# Side-chain changes in a minibinder directed at a bacterial CIA30 domain protein

A loop arginine, met by two helices of the starting binder, is the most distinctive residue of this site. The target is a bacterial NADH:ubiquinone oxidoreductase intermediate-associated protein 30 (CIA30) domain-containing protein, possibly a single domain of it, and the binder is a helical minibinder of 70 residues. All structures and binding effects described here are computed predictions, not experimental observations.

Target sequence: MEAKAVYDFSENASLRNWRVIDDGVMGGISQGSLRINFEGHGVFSGYVSLENYGGFSSIRYNTKPINVSGYDYISIRVYGDNKDYQLRIKSDYYDKHVYSKSFFVKNEWQEISIPLGQMKPQFRGRMLRMKNFNDKSIVEIGILIGNKVEENFTLFIDSISLK

Starting binder sequence: MKKTEDEIIDEIIKEIIDALEKFKKGEITEDELESVDDNIEIIKDYFKRKGFDAEKFEKKLEEKIKKMEQ

In silico complex, binder last:
């Protein structure tokens, strides 16, 4: 099956559809950032603090609906720091829940393929009693770090695709 | 002076409700409101580590949200 490109940092000069969303609404002090380095990679990096019931940093990519029919995986090409991250997706702009799955990133370039059908719905810190992701489209993709520890983190991201 | 479990639960619920009210007023974005869901996950884990009743927290929060949405 031919891969379908979703986003390629090496082909983009702008992050305008990306946002950094940290834990500050309730007073958390984690600080994340996203930039593109000279090699054309996204660099998601920062510090996670557990103060004030915080403990996470995230980046989110909003897009026109991407048709996922005929694909089984969402794949990311990443270079990590031997830490866990979560992939998050939304199927509809109006949904309150997100679908998530954790993945581990080694200190090396790797392609991580996450089965769409294994992504679990959650809302307000609760895994829902709904089916896993089985929709035809995706409107948002996020990457979150929240390992319940205070830590510095750095994740390099080359590309996101469907397979 | 130590706060009770109920006092801590109530304080956290107030902060969550305040965030919902800010969203209704247009003071925070939808993305910012959604980020509170991740704080709620952290809080529930904190409660489990403290031996607090996370289910009591969830029930109280749901009740406050229902009143707010009436």
């Amino acid at each position: 099956m031919e891969a379908k490109a979703v986003y390629d940092f090496s082909e983009n000069a702008s992050l305008r559809n990306w946002r950094v969303i940290d834990d500050g609404v309730m007073g958390g002090i984690s600080q994340g950032s996203l930039r593109i380095n000279f090699e054309g990679h996204g660099v998601f990096s920062g510090y996670v603090s557990l103060e004030n019931y915080g403990g996470f940093s995230s980046i989110r990519y909003n897009t026109k609906p991407i048709n996922v029919s005929g694909y089984d995986y969402i794949s990311i090409r990443v270079y990590g720091d031997n830490k866990d991250y979560q992939l998050r997706i939304k199927s509809d702009y109006y949904d309150k829940h997100v679908y998530s799955k954790s993945f581990f990133v080694k200190n090396e370039w790797q392609e991580i393929s996450i089965p769409l059908g294994q992504m679990k719905p959650q809302f307000r810190g609760r895994m829902l009693r709904m089916k896993n992701f089985n929709d035809k489209s995706i409107v948002e993709i996020g990457i979150l770090i929240g390992n319940k520890v205070e830590e510095n983190f750095t994740l390099f991201i080359d590309s996101i695709s469907l397979k | 002076m130590k706060k009770t479990e109920d006092e801590i639960i109530d304080e956290i619920i107030k902060e969550i409700i305040d965030a919902l009210e800010k969203f209704k007023k247009g003071e925070i974005t939808e993305d910012e409101l959604e980020s509170v869901d991740d704080n709620i996950e952290i809080i529930k884990d904190y409660f489990k580590r403290k031996g607090f009743d996370a289910e009591k927290f969830e029930k109280k929060l749901e009740e406050k949200i229902k009143k707010m949405e009436q």

That arginine, Arg124, shares a target loop with Gly125 and Arg126. The target's strands add the basic residues Arg19, Arg60, Arg88 and Lys90, while other loops present Val25, Met26, Tyr53 and Phe56. Binder helix 2 lies across this surface, with helix 1 beside target Met26 and Tyr53 and helix 3 beside the arginine loop. Each trial modifies the running best and is compared with it.

## Trial 1: Y46K and E58Q

With Y46K and E58Q, the modelled interface improves. Binder residue 46 exchanges contact with target Tyr53 for a hydrogen bond to the Leu50 backbone. Binder residue 58 gives up its salt bridge to target Arg126, but as glutamine it rests against that residue and hydrogen bonds to the Arg124 backbone. Binder Asp37 gains a bond to the same backbone, and binder Glu55 pairs with Arg126. These loops appear to reward polar groups that reach their main chain. Both changes are carried forward.

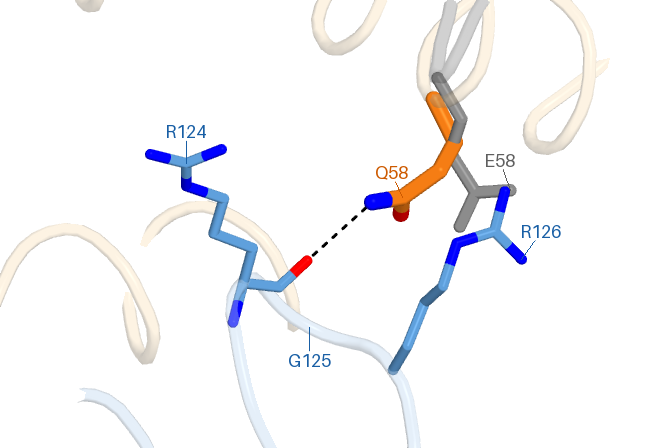
E58Q beside target Arg124, Gly125 and Arg126, with the old side chain in gray, the new one in orange and target residues in blue. The close-ups each come from a single predicted structure, whose polar contacts are dashed; the discussion ignores those that don't recur across predictions.

## Trial 2: D37E, N39I and Q58E

The combination of D37E, N39I and Q58E is predicted to impair binding. Binder Ile39 still touches target Met26 but lacks the asparagine's contact with Phe56 and its hydrogen bond to the Tyr53 backbone. Binder Glu58 trades the bond to the target Arg124 backbone for a salt bridge to Arg126, while binder Glu37 pairs with Arg124. The lost backbone bonds may outweigh the new charge pairs. The running best stands.

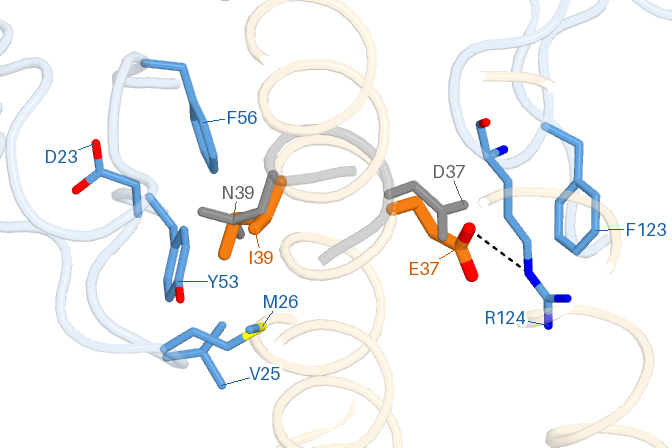
N39I and D37E with target Met26, Tyr53, Phe56, Phe123 and Arg124.

## Trial 3: E62W and E69Q

E62W and E69Q leave predicted binding about the same. Binder Trp62 lies against target Phe123, Arg124 and Arg126, replacing a salt bridge to Arg126, and binder residue 69 only grazes the target in either form. Aromatic contact plausibly compensates for the lost charge pair. Neither change is kept.

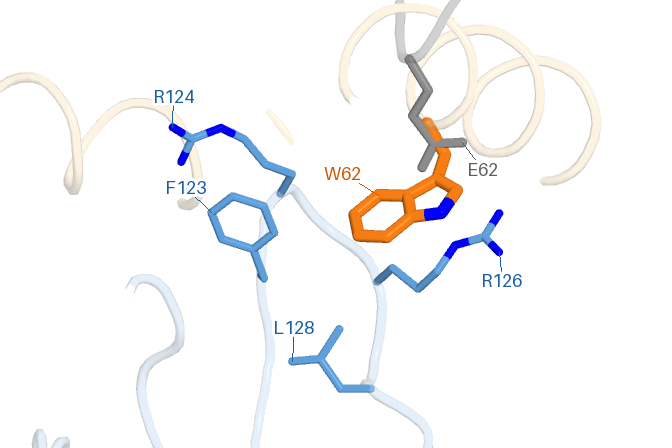
E62W beside target Phe123, Arg124 and Arg126.

## Trial 4: I12V and L20Y

The design carrying I12V and L20Y is expected to be a stronger binder. Binder Leu20 has no stable target contact, whereas the longer tyrosine, with its polar hydroxyl, hydrogen bonds to target Arg124. Binder residue 12 stays against target Tyr53, and binder Lys46 gains a bond to the target Gly54 backbone. The tyrosine is the likelier contributor, although this trial does not isolate it. Both changes enter the running best.

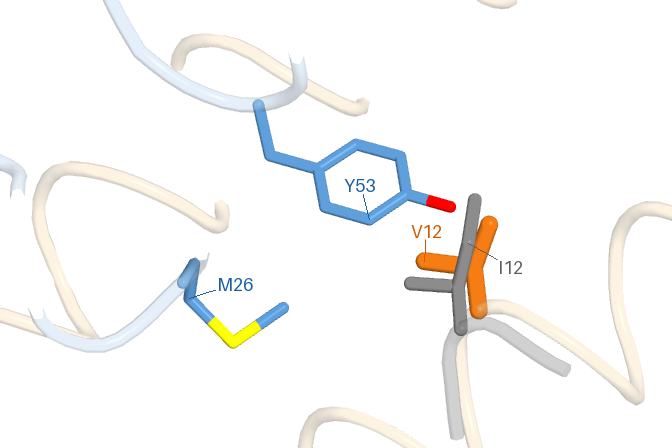
I12V beside target Met26 and Tyr53.

## Trial 5: N39Y, I40Q and K46F

After N39Y, I40Q and K46F, the modelled interface deteriorates sharply. In the running best, binder Asn39 hydrogen bonds to the target backbone at Asp23 and Tyr53, binder Lys46 does so at Leu50, Asn52 and Gly54, and binder Ile40 touches target Arg124. The variant cannot be placed reliably on the target, so its contacts are unknown. Bulky rings may fit poorly where polar side chains meet the backbone so closely. The changes are discarded.

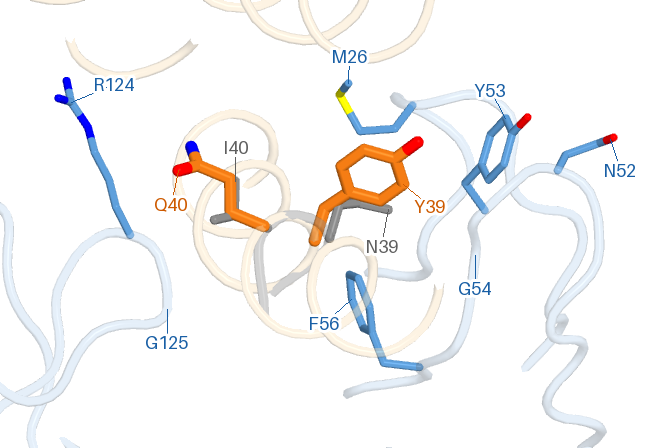
N39Y and I40Q with target Met26, Tyr53, Phe56 and Arg124.

## Trial 6: I40V, I42Y and D45F

Together, I40V, I42Y and D45F are predicted to improve binding. Binder Ile42 touches target Gly55 and Lys148; tyrosine extends this to Gly54, Phe56 and Gly146 and hydrogen bonds to the Gly146 backbone. Glycines leave the main chain exposed, which probably suits a flat ring with a polar tip. Binder Val40 adds target Gly125 to the existing Arg124 contact, and binder Phe45 lies along target Lys148 as the aspartate does.

Salt bridges also form from binder Asp37 and Asp38 to target Arg124 and Arg60, respectively, although Asp37 loses its backbone bond. Credit belongs to the set, and all three changes are retained.

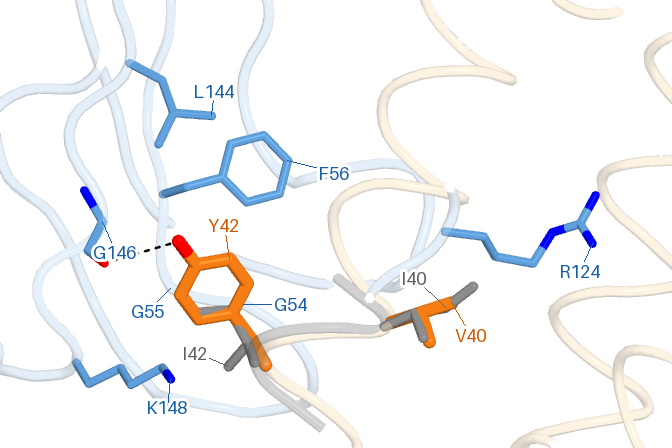
I42Y and I40V with target Gly54, Gly55, Phe56, Arg124, Gly146 and Lys148.

## Trial 7: V12I, E32V and E69L

With V12I, E32V and E69L, the modelled interaction gets weaker. Binder residues 12 and 32 keep their respective contacts with target Tyr53 and Val25, but leucine at binder position 69 cannot replace the glutamate's salt bridge to target Lys96. Binder Asp31 also loses its pairing with target Arg60. Poorer charge complementarity is a reasonable explanation, and the changes are dropped.

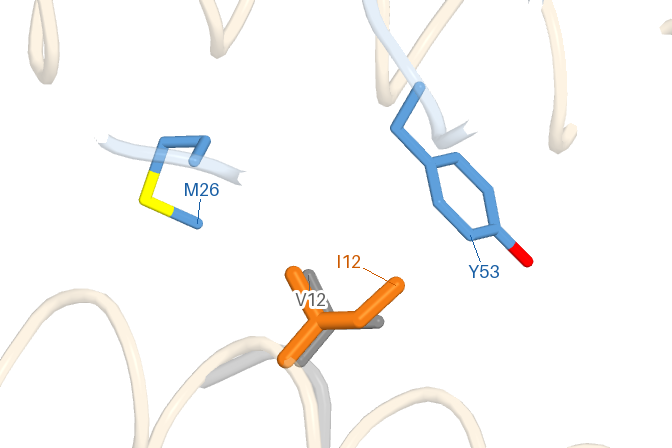
V12I beside target Met26 and Tyr53.

## Trial 8: A19N and F47L

A19N and F47L have no appreciable effect on the modelled interface. Binder residue 19 goes from no stable contact to brushing target Val25 and Met26, and binder residue 47 engages the target in neither form. Both seem peripheral, and the running best is unchanged.

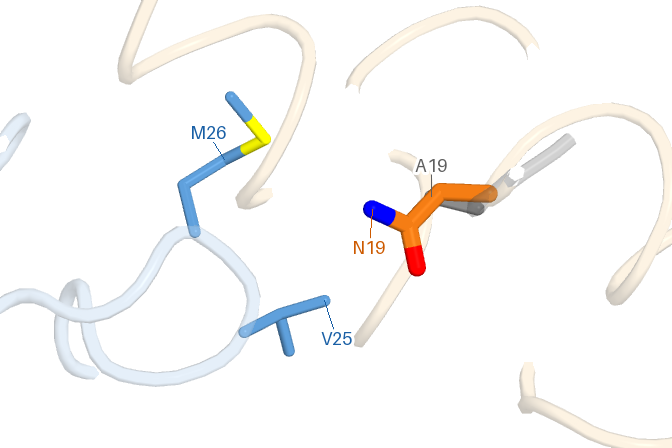
A19N near target Val25 and Met26.

## Trial 9: E15L and D18N

The E15L and D18N variant is expected to be a weaker binder. Binder Leu15 keeps the glutamate's contact with target Met26 and adds Tyr53, while binder residue 18 remains outside the interface. These local contacts do not explain the result. Binder Val40 and Lys44 both lose their hold on target Gly125, which may reflect an indirect shift of helix 2. The variant is set aside.

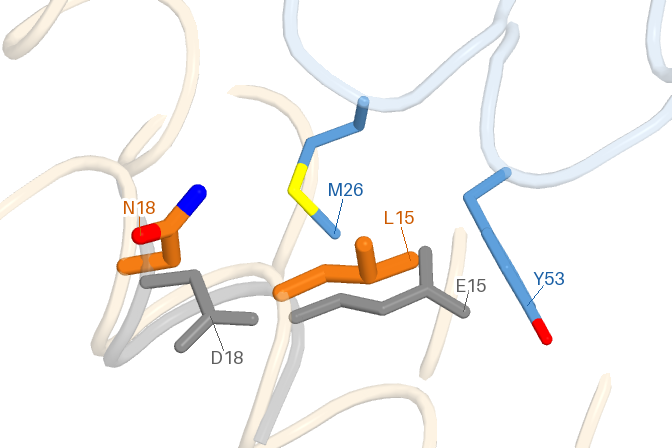
E15L and D18N with target Met26 and Tyr53.

## Trial 10: S35A and E62D

With S35A and E62D, predicted binding is essentially unchanged. Binder residue 35 only skims target Ile21, Asp22 and Phe56 as either serine or alanine. Binder Asp62 keeps the salt bridge to target Arg126 and also pairs with Arg124, which loses its bridge to binder Asp37. One acid apparently stands in for another. Neither change is adopted.

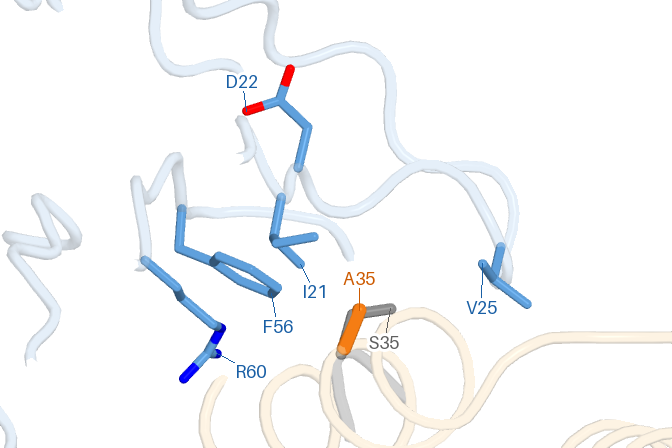
S35A among target Ile21, Asp22, Val25, Phe56 and Arg60.

## Trial 11: Q58D, E62Q and I65W

On introducing Q58D, E62Q and I65W, the modelled interface deteriorates. Binder Asp58 pairs with target Arg126 but lacks the glutamine's bond to the Arg124 backbone. Binder Gln62 touches target Arg126 without a salt bridge, and binder Trp65 meets target Arg124 as isoleucine does. That arginine gains binder Glu69 as a partner but loses its bridge to binder Asp37 and its contact with binder Val40. As in trial 2, an acid at position 58 may be a poor substitute for the amide, though neither trial isolates it. The running best stands.

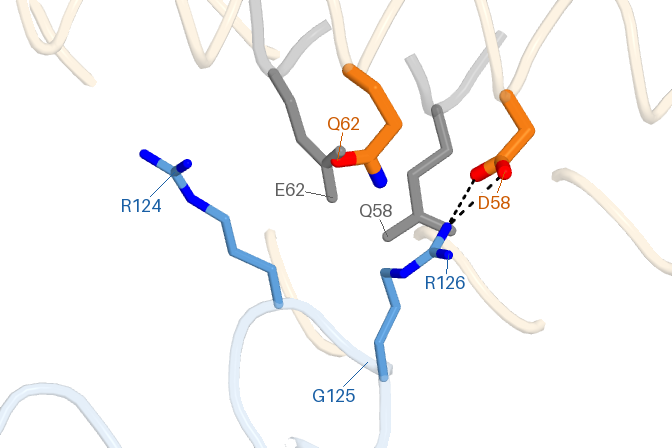
Q58D and E62Q beside target Arg124, Gly125 and Arg126.

## Trial 12: V12I and E30K

V12I with E30K leaves the modelled interaction about as strong as before. Binder residue 12 again stays on target Tyr53. Binder Glu30 hardly reaches target Tyr93, whereas lysine lies against it and bonds to its backbone. The lysine also approaches target Lys90, so repulsion may cancel the gain. The changes are not kept.

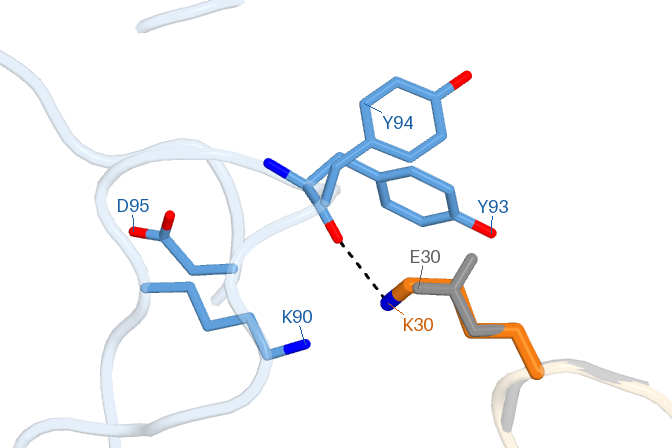
E30K near target Lys90 and Tyr93.

## Trial 13: E30K and E62D

Combining E30K and E62D is predicted to make little difference to binding. Binder Lys30 again bonds to the target Tyr93 backbone, close to the like charge of Lys90. Binder Asp62 again pairs with target Arg124 and Arg126 while binder Asp37 loses its salt bridge. The same trade-offs seem to hold in this pairing, and the running best remains.

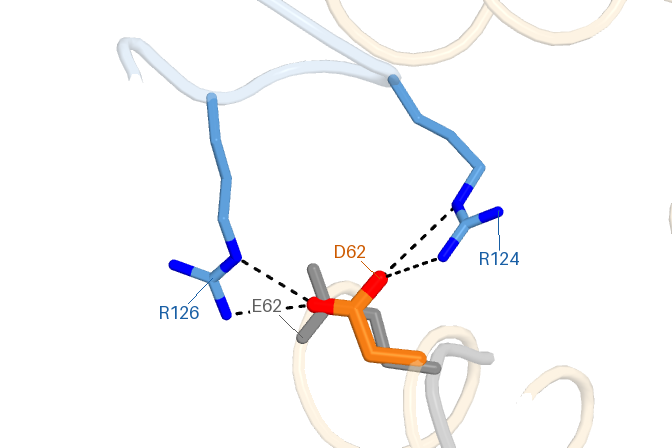
E62D beside target Arg124 and Arg126.

## Trial 14: V12I and K14E

After V12I and K14E, the modelled interface is comparable to that of the running best. Binder Ile12 still meets target Tyr53, and binder residue 14 has no stable partner with either charge. Binder Val40 and Lys46 lose packing against target Gly125 and Leu50, respectively, at no evident cost. With trial 12, this suggests that position 12 accepts valine or isoleucine. Neither change is carried forward.

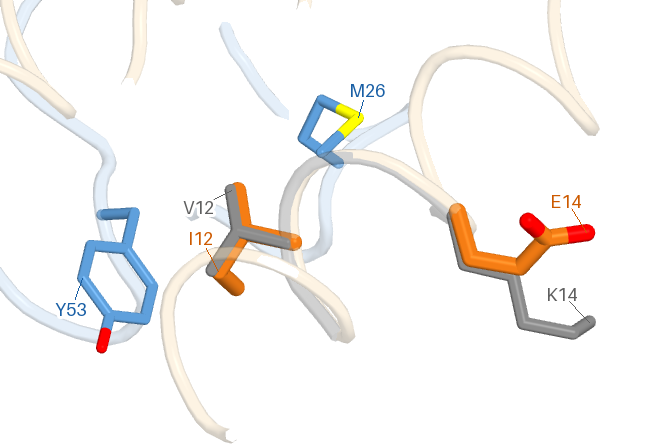
V12I and K14E with target Met26 and Tyr53.

## Trial 15: D31V and D37W

D31V and D37W are predicted to impair binding severely. Binder Val31 keeps contact with target Ile21 but loses the aspartate's salt bridges to Arg19 and Arg60, and binder Glu34 also stops pairing with Arg60. Binder Trp37 touches target Arg124 without the former salt bridge. Because that bridge is expendable in trials 10 and 13, albeit with another acid compensating, the loss at position 31 may matter more. The tryptophan's bulk could also contribute. Both changes are discarded.

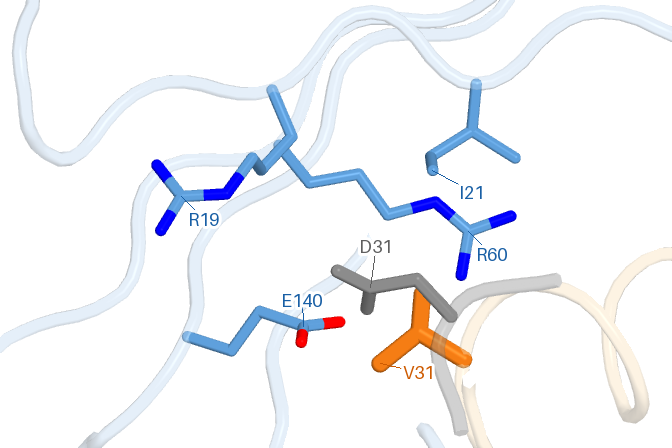
D31V among target Arg19, Ile21, Arg60 and Glu140.

## Trial 16: D38N, K44P and L61I

With D38N, K44P and L61I, the modelled interaction gets much weaker. Binder Asp38 forms salt bridges with target Arg60 and Arg88; asparagine stays against Phe56 but offers only hydrogen bonding to Arg88. Binder Pro44 loses the lysine's bond to the target Gly125 backbone, and binder residue 61 loses a marginal contact with target Arg124. The bond from binder Tyr20 to that arginine disappears too. Both the missing charge and a proline within helix 2 are plausible causes. None of the changes is kept.

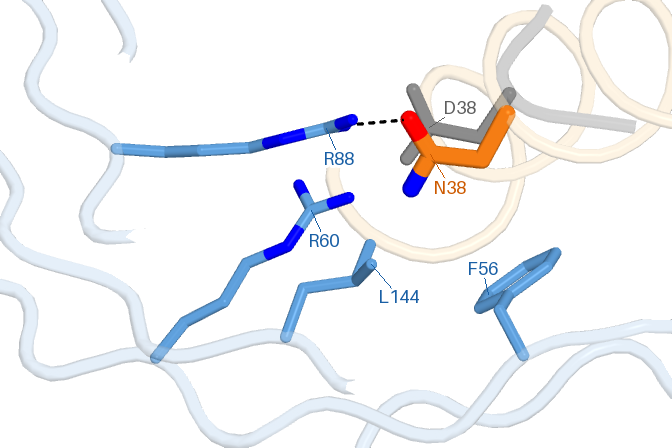
D38N among target Phe56, Arg60, Arg88 and Leu144.

## Trial 17: V12I, Y20E and R49K

The design with V12I, Y20E and R49K is expected to be a weaker binder. Despite its complementary charge, binder Glu20 makes no lasting contact in place of the tyrosine's hydrogen bond to target Arg124. Binder residue 12 stays on target Tyr53, and binder residue 49 remains out of contact. Since V12I is tolerated in trials 12 and 14, lost reach at position 20 is the likeliest explanation. The running best stands.

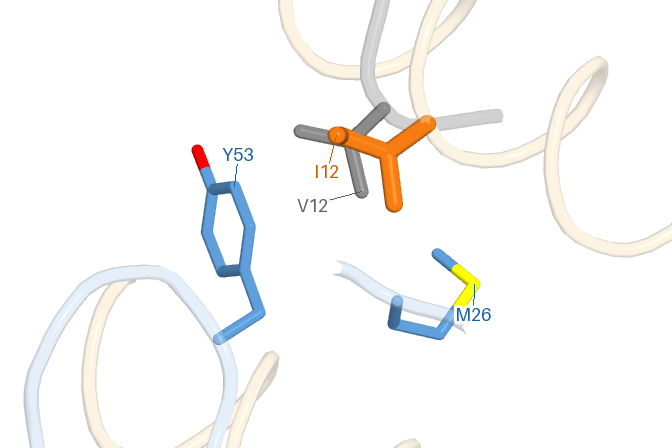
V12I with target Met26 and Tyr53.

## Trial 18: I28F, V36F and D38E

Following I28F, V36F and D38E, the modelled interface deteriorates. Binder Phe28 makes a new contact with target Val25, while binder Phe36 loses Val25 and retains Met26. Binder Glu38 keeps target Phe56 and Arg88 and adds Leu144, but no longer pairs with Arg60. Binder Asp31 also loses Arg60, and binder Tyr20 loses its bond to target Arg124. The larger side chains may unseat helix 2 from its polar partners. The changes are dropped.

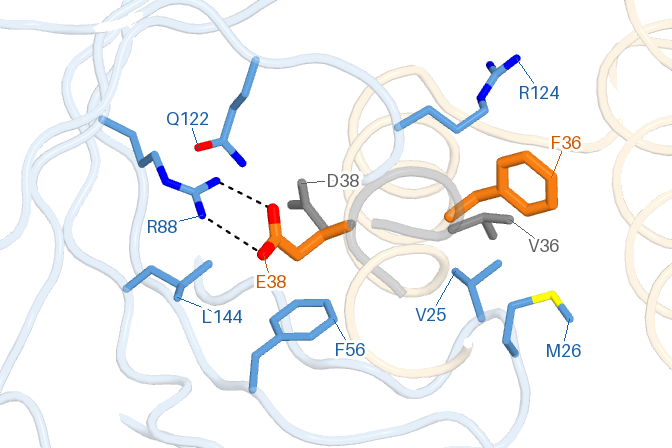
D38E and V36F with target Val25, Met26, Phe56, Arg88 and Leu144.

## The final design

The overall best is the design from trial 6, carrying I12V, L20Y, I40V, I42Y, D45F, Y46K and E58Q. It is expected to be a much stronger binder than the starting design, and its interface is predicted with confidence.

Final binder sequence: MKKTEDEIIDEVIKEIIDAYEKFKKGEITEDELESVDDNVEYIKFKFKRKGFDAEKFQKKLEEKIKKMEQ

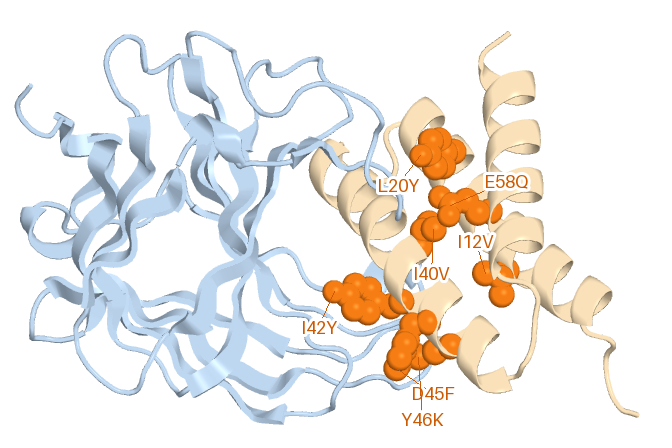
The final complex, with the target in pale blue, the binder in pale orange and side chains that differ from the start as orange spheres.

## What the predictions favor

The predictions favor an acidic stripe along binder helix 2, where Asp31, Glu34 and Asp38 meet target Arg19, Arg60, Arg88 and Lys90. Every variant that loses a salt bridge to target Arg60 fares worse. Beside this stripe, binder Val12, Ile16, Val36 and Ile43 provide aliphatic cover for target Val25, Met26 and Tyr53.

At the target's loops, the favored designs offer side chains that hydrogen bond to exposed backbone: binder Asn39 to target Tyr53, Lys44 to Gly125, Lys46 to Leu50 and Gln58 to Arg124. They also carry tyrosine at binder position 42, covering the glycine-rich patch, and at position 20, reaching target Arg124. Binder positions 14, 19, 30, 35, 47 and 62 appear more permissive.

The predictions argue against removing the acids at binder positions 31 and 38, lengthening residue 38, placing an acid at 20 or 58, putting bulky nonpolar or aromatic groups at 39 and 46, or introducing proline into helix 2. Because the changes come in groups, these preferences are inferences. Overall, added hydrophobic contact appears useful only when the central salt bridges and the network of backbone hydrogen bonds are largely preserved.